# Reading a binder's interface on a GatB/YqeY protein

Let us begin with a tyrosine, the only aromatic residue in a helical binding site where greasy side chains mingle with charged ones. It belongs to our target, a GatB/YqeY domain-containing protein from Vibrio.

The target sequence: MNMYQRLRNEKVRALKEKDSVAKRLIPYVLSMANTKDGLVGGSAGAEPSDAAIFDSINKTISANKDLLENKECANLRAEIAFLETLLPDVMGEDELRKVMSELQFETIGDAMKQLSQQYPGKFEKPMASKIAREML

The starting design, an 89-residue minibinder: SEEKLEALRKIVRELMPIIEAGEKTFKELFNITKEKIREYGFDPNDPEVIKELMKLVVDEENEEASTLLRPVLIAVLDEAEIAKALAEQ

Predicted starting complex, target first:
């Protein structure tokens, strides 16, 4: 099931459960993804790519996190929480720092090998590389 | 500067009624937003301008309109960051 279909299923769930955050965000994620893919409303059921959908989700999370550094806002946190449920099960920076603090490594390459063995597909490589550099 | 900040506030305040009217598609709002930024002499491809606009939108008292405008600004910011990255190659 691609991300477009998953979001349509999530819209149904959000209506049933009265999840106002998901109900509001799903149309915006799709609109941003359509804009990024250059899709126009001329085709019925225009379907943005999985890449455009994930990019739109990640861009929204990043923007909300930057805004939260300036001002606390419960709505922005609720948006992040919902959007993160749509991403692959990947460790965030805090969790990744925690698991990496329990590893013993002398090089970035050694850290990446251990992470790939213990947490395959569960971490972002640029983030892990950054954290490994900070711990050495 | 105070003059720059006041101009950015005017951009947000002028976009709010357009958003509230609910008559524009997301793509139209995306383009209208970029045109409004240019109208006040700013570069819509400058990510720092867009980031400042987003901060002002979060501070707006009209929570409904600001919630609708923020996703449009996120899309504009994304385009601006791509443009900046390409210019640095």
């Amino acid at each position: 099931m691609n991300m477009y279909q998953r979001l349509r299923n999530e819209k149904v769930r959000a209506l049933k459960e009265k999840d106002s955050v998901a109900k509001r965000l799903i149309p915006y994620v799709l609109s941003m993804a359509n804009t990024k893919d250059g899709l126009v409303g001329g085709s019925a059921g225009a379907e943005p790519s999985d890449a455009a959908i994930f990019d739109s989700i990640n861009k929204t999370i990043s923007a909300n996190k930057d805004l939260l550094e300036n001002k606390e806002c419960a709505n922005l946190r609720a948006e992040i929480a919902f959007l993160e449920t749509l991403l692959p099960d990947v460790m965030g920076e805090d969790e990744l720092r925690k698991v990496m603090s329990e590893l013993q490594f002398e090089t970035i390459g050694d850290a990446m090998k251990q992470l790939s063995q213990q947490y395959p597909g569960k971490f972002e490589k640029p983030m892990a590389s950054k954290i490994a550099r900070e711990m050495l | 500067s105070e003059e720059k900040l006041e101009a950015l506030r005017k951009i947000v305040r002028e976009l709010m009624p357009i958003i509230e009217a609910g008559e524009k598609t997301f793509k139209e709002l995306f383009n209208i937003t970029k045109e409004k930024i240019r109208e006040y002499g700013f570069d819509p491809n400058d990510p720092e301008v867009i980031k400042e606009l987003m901060k002002l939108v979060v501070d707006e008292e009209n929570e409904e309109a600001s919630t609708l405008l923020r996703p449009v600004l996120i899309a504009v910011l994304d385009e601006a960051e791509i443009a900046k990255a390409l210019a640095e190659q």

Nothing was measured at the bench: every structure was computed, and every effect was judged from a predicted interface.

That tyrosine was the target's Y28, and the binder's F26, L68 and P71 gathered around it. The binder's fourth helix made most of the contacts, running from the target's R24 past M32 to K36 and K59, while its third helix lay along the target's L67, N70 and K71. Each trial changed the running best, initially the starting design.

## The two ends of the site

Trial 1 made three changes to the binder: V58F, R70S and I82Q. Their predicted effect on binding was strongly negative, and the model could no longer place the binder with confidence. V58 had rested against the target's L67, and I82 had grazed its K36. R70 had formed a salt bridge with the target's E79, hydrogen-bonded to N64 and leaned on L76. Serine is too short for that work, but the three changes shared the blame.

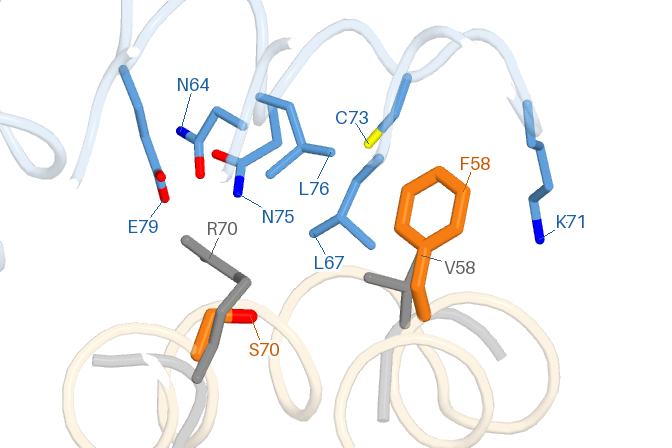
V58F and R70S near the target's N64, L67 and E79, with old side chains in gray, new ones in orange and target residues in blue. In every panel, a dashed line is a polar contact in that particular model; the text counts only contacts that most of the models share.

Trial 2 brought in E23D, A75M and A83R, and the prediction was favorable for binding. Binder positions 23 and 83 had no steady contact with the target before or after. At 75, alanine had only brushed the target's M32, whereas the long, flexible methionine reached T35 and K36. That added packing was a plausible explanation, although it was not tested alone. All three changes entered the running best.

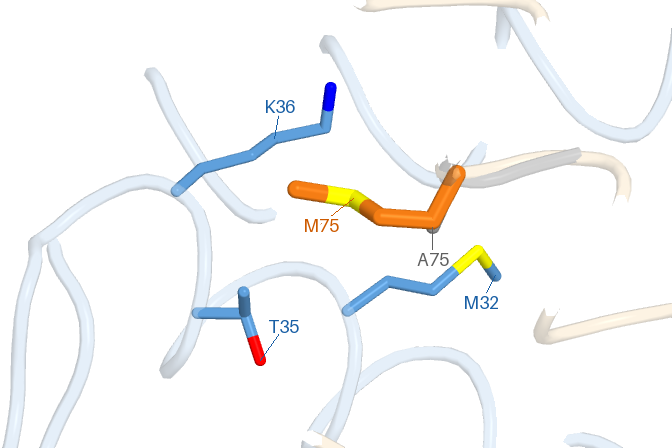
A75M beside the target's M32, T35 and K36.

Trial 3 was D78K, which on this prediction would make binding much weaker. The binder's aspartate had formed salt bridges with the target's K36 and K59, despite the nearby negative charge of D55. A lysine there presumably turned attraction into repulsion, and no reliable placement remained.

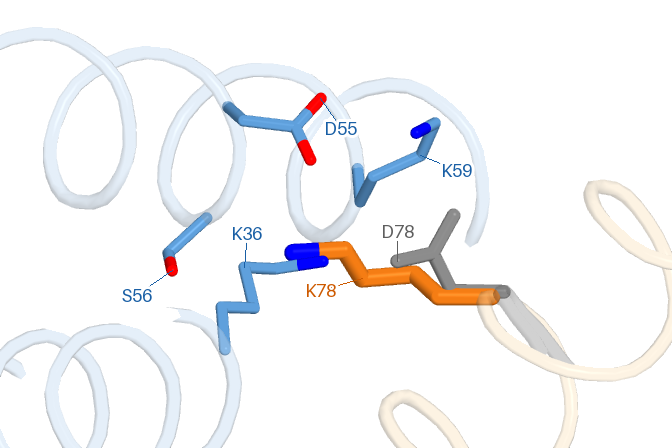
D78K, laid onto the earlier design's pose, among the target's K36, D55 and K59.

## Around the tyrosine

In trial 4, the L68V variant was predicted to bind about as well as the running best, which stayed in place. The binder's leucine had lain against the target's Y28, and the shorter valine only skimmed it. Meanwhile the binder's F26 picked up contact with that ring, perhaps making up the difference.

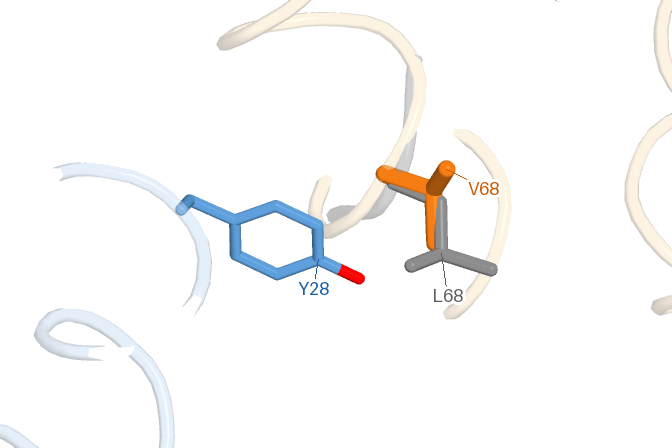
L68V next to the target's Y28.

Trial 5 paired T67I with P71L, and the computed effect on binding was neutral. Isoleucine kept the threonine's contact with the target's R24 and also met Y28, while leucine, like proline, sat against Y28. The binder adopted a different pose, but the extra hydrophobic bulk brought no evident gain, and neither change was kept.

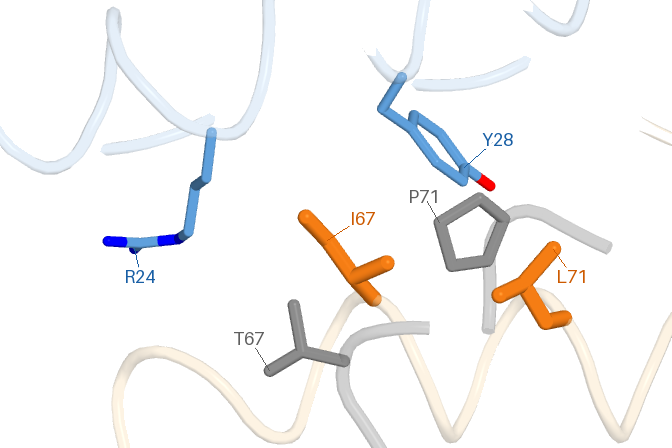
T67I and P71L beside the target's R24 and Y28.

## The supporting helices

Trial 6 combined F26I and K55L, with a prediction that was very unfavorable for binding. In the running best, the binder's F26 covered the target's S31 and M32 from the second helix, and K55 touched its N70 from the third. The variant had no dependable pose, so we could not tell whether losing the ring or the lysine mattered more.

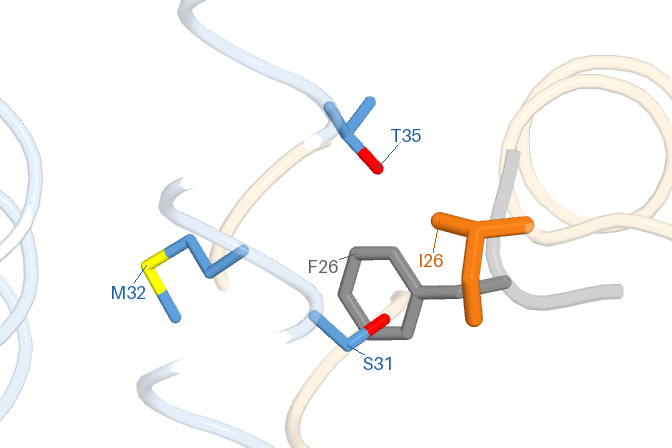
F26I near the target's S31, M32 and T35.

Trial 7 made M54L, E64D and M75A, which the model suggested would weaken binding greatly. The binder's M54 had touched the target's A63 and L67, and leucine retained only L67. Position 64 made no steady contact either way. Alanine at 75 gave up the target's T35 and K36 for a glancing touch on M32. Elsewhere, the binder's F26 gained Y28 and its K55 lost N70. This fitted a useful role for M75 without isolating it.

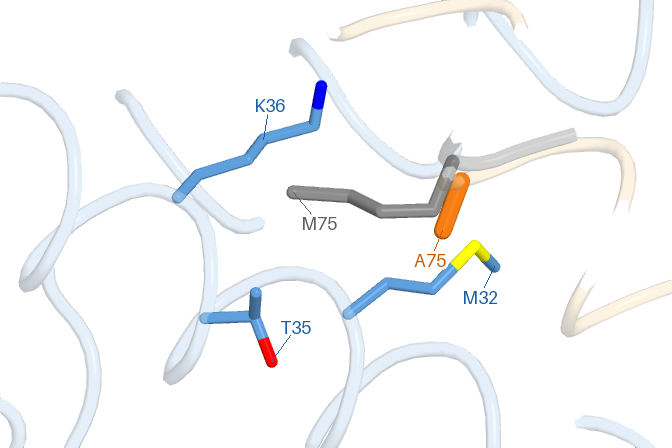
M75A with the target's M32, T35 and K36.

## The polar pocket and its rim

In trial 8, the variant carrying R70S alone was expected to bind far less avidly than the running best, and it could not be confidently positioned. This single change showed that R70S could have sufficed for the loss in trial 1. Arginine probably suited the pocket because its long stem could lie on the target's L76 while its charged tip engaged N64 and E79, outweighing the like charge of R24 nearby.

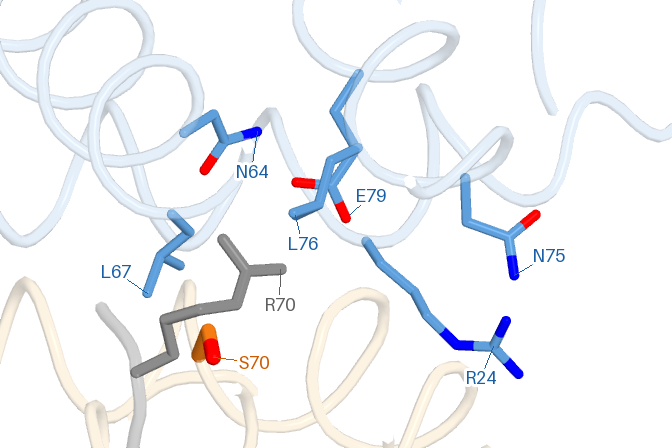
R70S among the target's R24, N64, L76 and E79.

Trial 9 tried R70Q with P71G, and the modelled effect on binding was sharply negative. Glutamine, polar but uncharged, made none of the arginine's contacts and just grazed the target's L67. Glycine traded proline's packing against Y28 for faint contact with Y28 and M32. The binder's F26 did reach the target's T35, and its T67 hydrogen-bonded to R24, but these apparently could not compensate for the pair of changes.

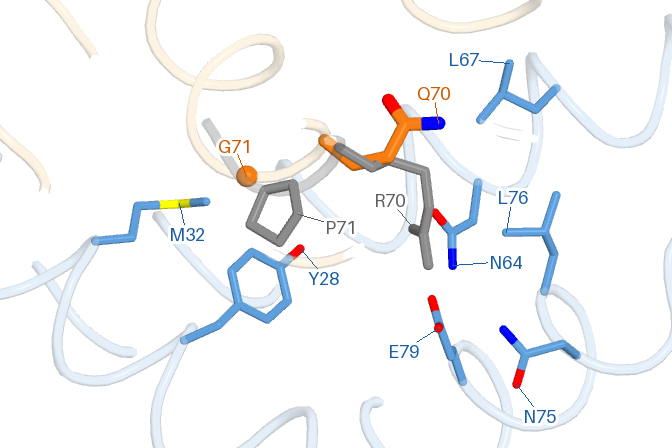
R70Q and P71G with the target's Y28, M32, N64 and E79.

Trial 10 was K55W, computed to be highly unfavorable for binding. Locally it looked attractive: where lysine had touched the target's N70, tryptophan lay against L67, N70 and K71 and hydrogen-bonded to the backbone of L67. But the pose shifted. Although the binder's F26 gained the target's T35, its V58 left L67 and its R70 left L76. The large ring seems to have won its contacts at the expense of the surrounding fit.

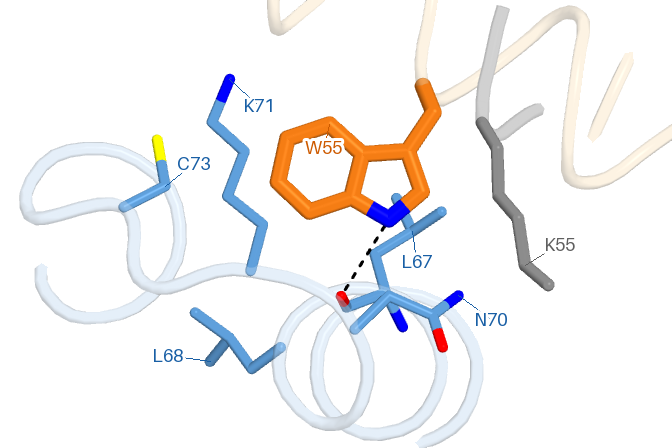
K55W against the target's L67, N70 and K71.

## The lysine pair

Trial 11 joined L68F to D78W, which on this prediction would make binding weaker. Phenylalanine made only marginal contact with the target's Y28. Tryptophan spread over K36, L39 and K59 and hydrogen-bonded to D55, but the aspartate's salt bridges were gone. The binder's F30 gained the target's L39, while its I74 lost K59. The drop was smaller than with D78K, perhaps because packing partly replaced charge pairing, though L68F clouded the comparison.

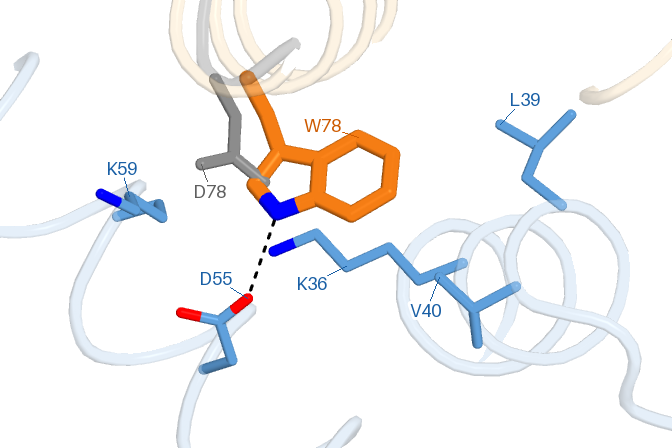
D78W among the target's K36, L39, D55 and K59.

In trial 12, the variant with K51I, V58I and D78N was predicted to bind much less well than the running best, and its placement became uncertain. The binder's K51 had only brushed the target's D66, and V58 had sat against L67. Asparagine resembles aspartate in shape but lacks the charge that paired with K36 and K59. That made D78N a reasonable suspect, with the other changes not excluded.

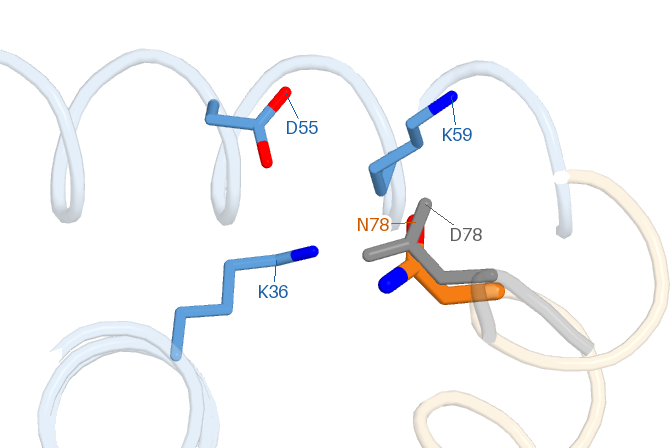
D78N near the target's K36, D55 and K59.

## The hydrophobic middle

Trial 13 tested F26L alone, and its predicted effect on binding was strongly negative. Leucine kept contact with the target's S31 but lost M32, and the binder's M75 came away from K36. In this setting, the larger ring appeared to help seat the binder across the target's helix.

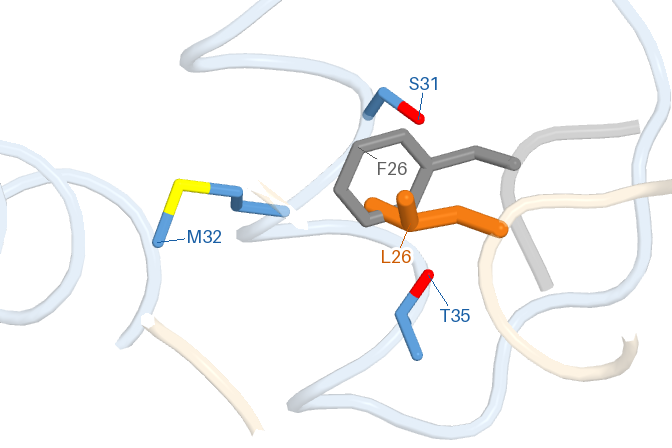
F26L beside the target's S31, M32 and T35.

Trial 14 combined K55A and I74D, a pairing predicted to be very unfavorable for binding. No trustworthy pose emerged. The binder's I74 had nestled among the target's M32, K59, T60 and A63, where an aspartate would probably pay heavily to bury its charge. Alanine also removed the lysine that had touched the target's N70, so neither change could be blamed alone.

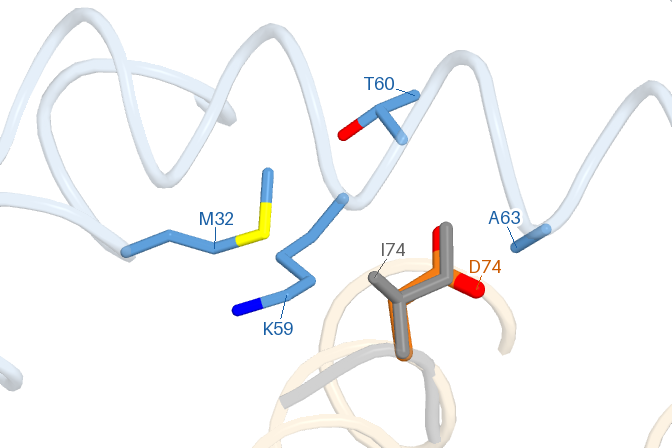
I74D, laid onto the earlier design's pose, with the target's M32, K59, T60 and A63.

Trial 15 was P71Y, which on this prediction would make binding stronger. Proline had met only the target's Y28. Tyrosine reached L25, Y28, M32 and T60, and its hydroxyl could account for a new hydrogen bond to the target's E79. The binder's E63 also formed a salt bridge with R24, and its K27 reached T35. A long ring with a polar tip seemed to supply what leucine and glycine had not in their paired trials. This became the running best.

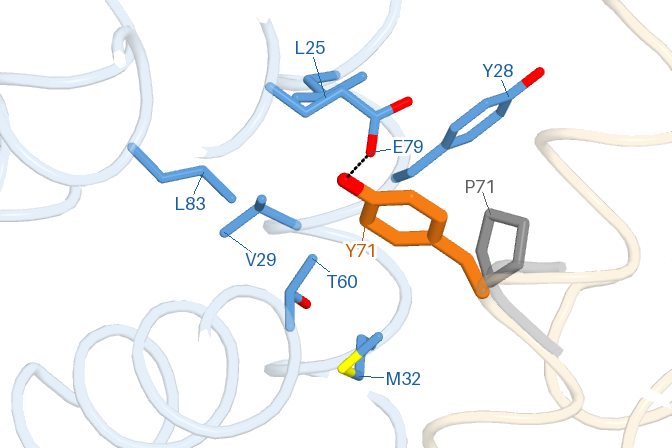
P71Y among the target's L25, Y28, M32, T60 and E79.

In trial 16, the variant with F26L and T67S was expected to bind more avidly than the running best, and both changes were kept. Leucine exchanged the target's S31 and M32 for Y28. Serine let go of Y28, stayed against R24 and hydrogen-bonded to N75. The binder's Y71 now also lay against the target's R24 and E79, and its E63 touched N75, while the packing of K27, E63 and L68 against T35, R24 and Y28, respectively, was lost.

Remember that F26L alone had fared very poorly. Y71, S67 or both may have made the ring dispensable, but these trials could not say whether leucine helped or was merely tolerated.

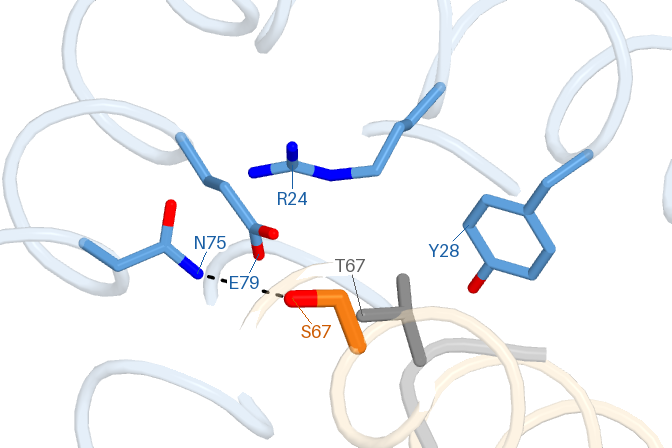
T67S with the target's R24, Y28, N75 and E79.

## What the target wanted

The best design overall came from trial 16 and carried E23D, F26L, T67S, P71Y, A75M and A83R. Its interface was confidently modelled, and its predicted binding was far better than that of the start.

The final sequence: SEEKLEALRKIVRELMPIIEAGDKTLKELFNITKEKIREYGFDPNDPEVIKELMKLVVDEENEEASSLLRYVLIMVLDEAEIRKALAEQ

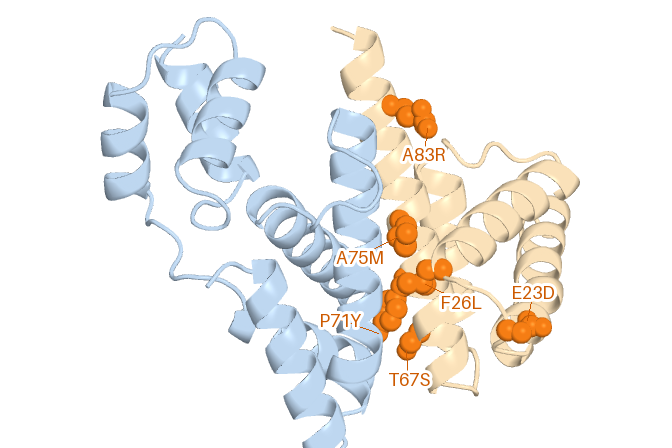
The whole final complex, with the target in pale blue, the binder in pale orange and side chains that differ from the start as orange spheres.

The predictions favored a fourth helix with complementary charges around a hydrophobic middle. They favored arginine at binder position 70, facing the target's N64, L76 and E79, and aspartate at 78, between its K36 and K59. In between, tyrosine at 71 offered both packing and a hydrogen bond.

With less direct evidence, they favored isoleucine at 74 and methionine at 75, both against the target's M32 in the final model, and a small polar serine at 67 near its R24 and N75. The binder's M54 and V58 supported this arrangement against the target's L67. Position 68 tolerated a smaller side chain, while the choice at 26 depended on the rest of the design.

The predictions argued against shortening R70, removing or reversing the charge at 78, putting a charge at 74, or placing a bulky ring at 55. New contacts were worth little when they displaced the ones that appeared to hold the binder in place.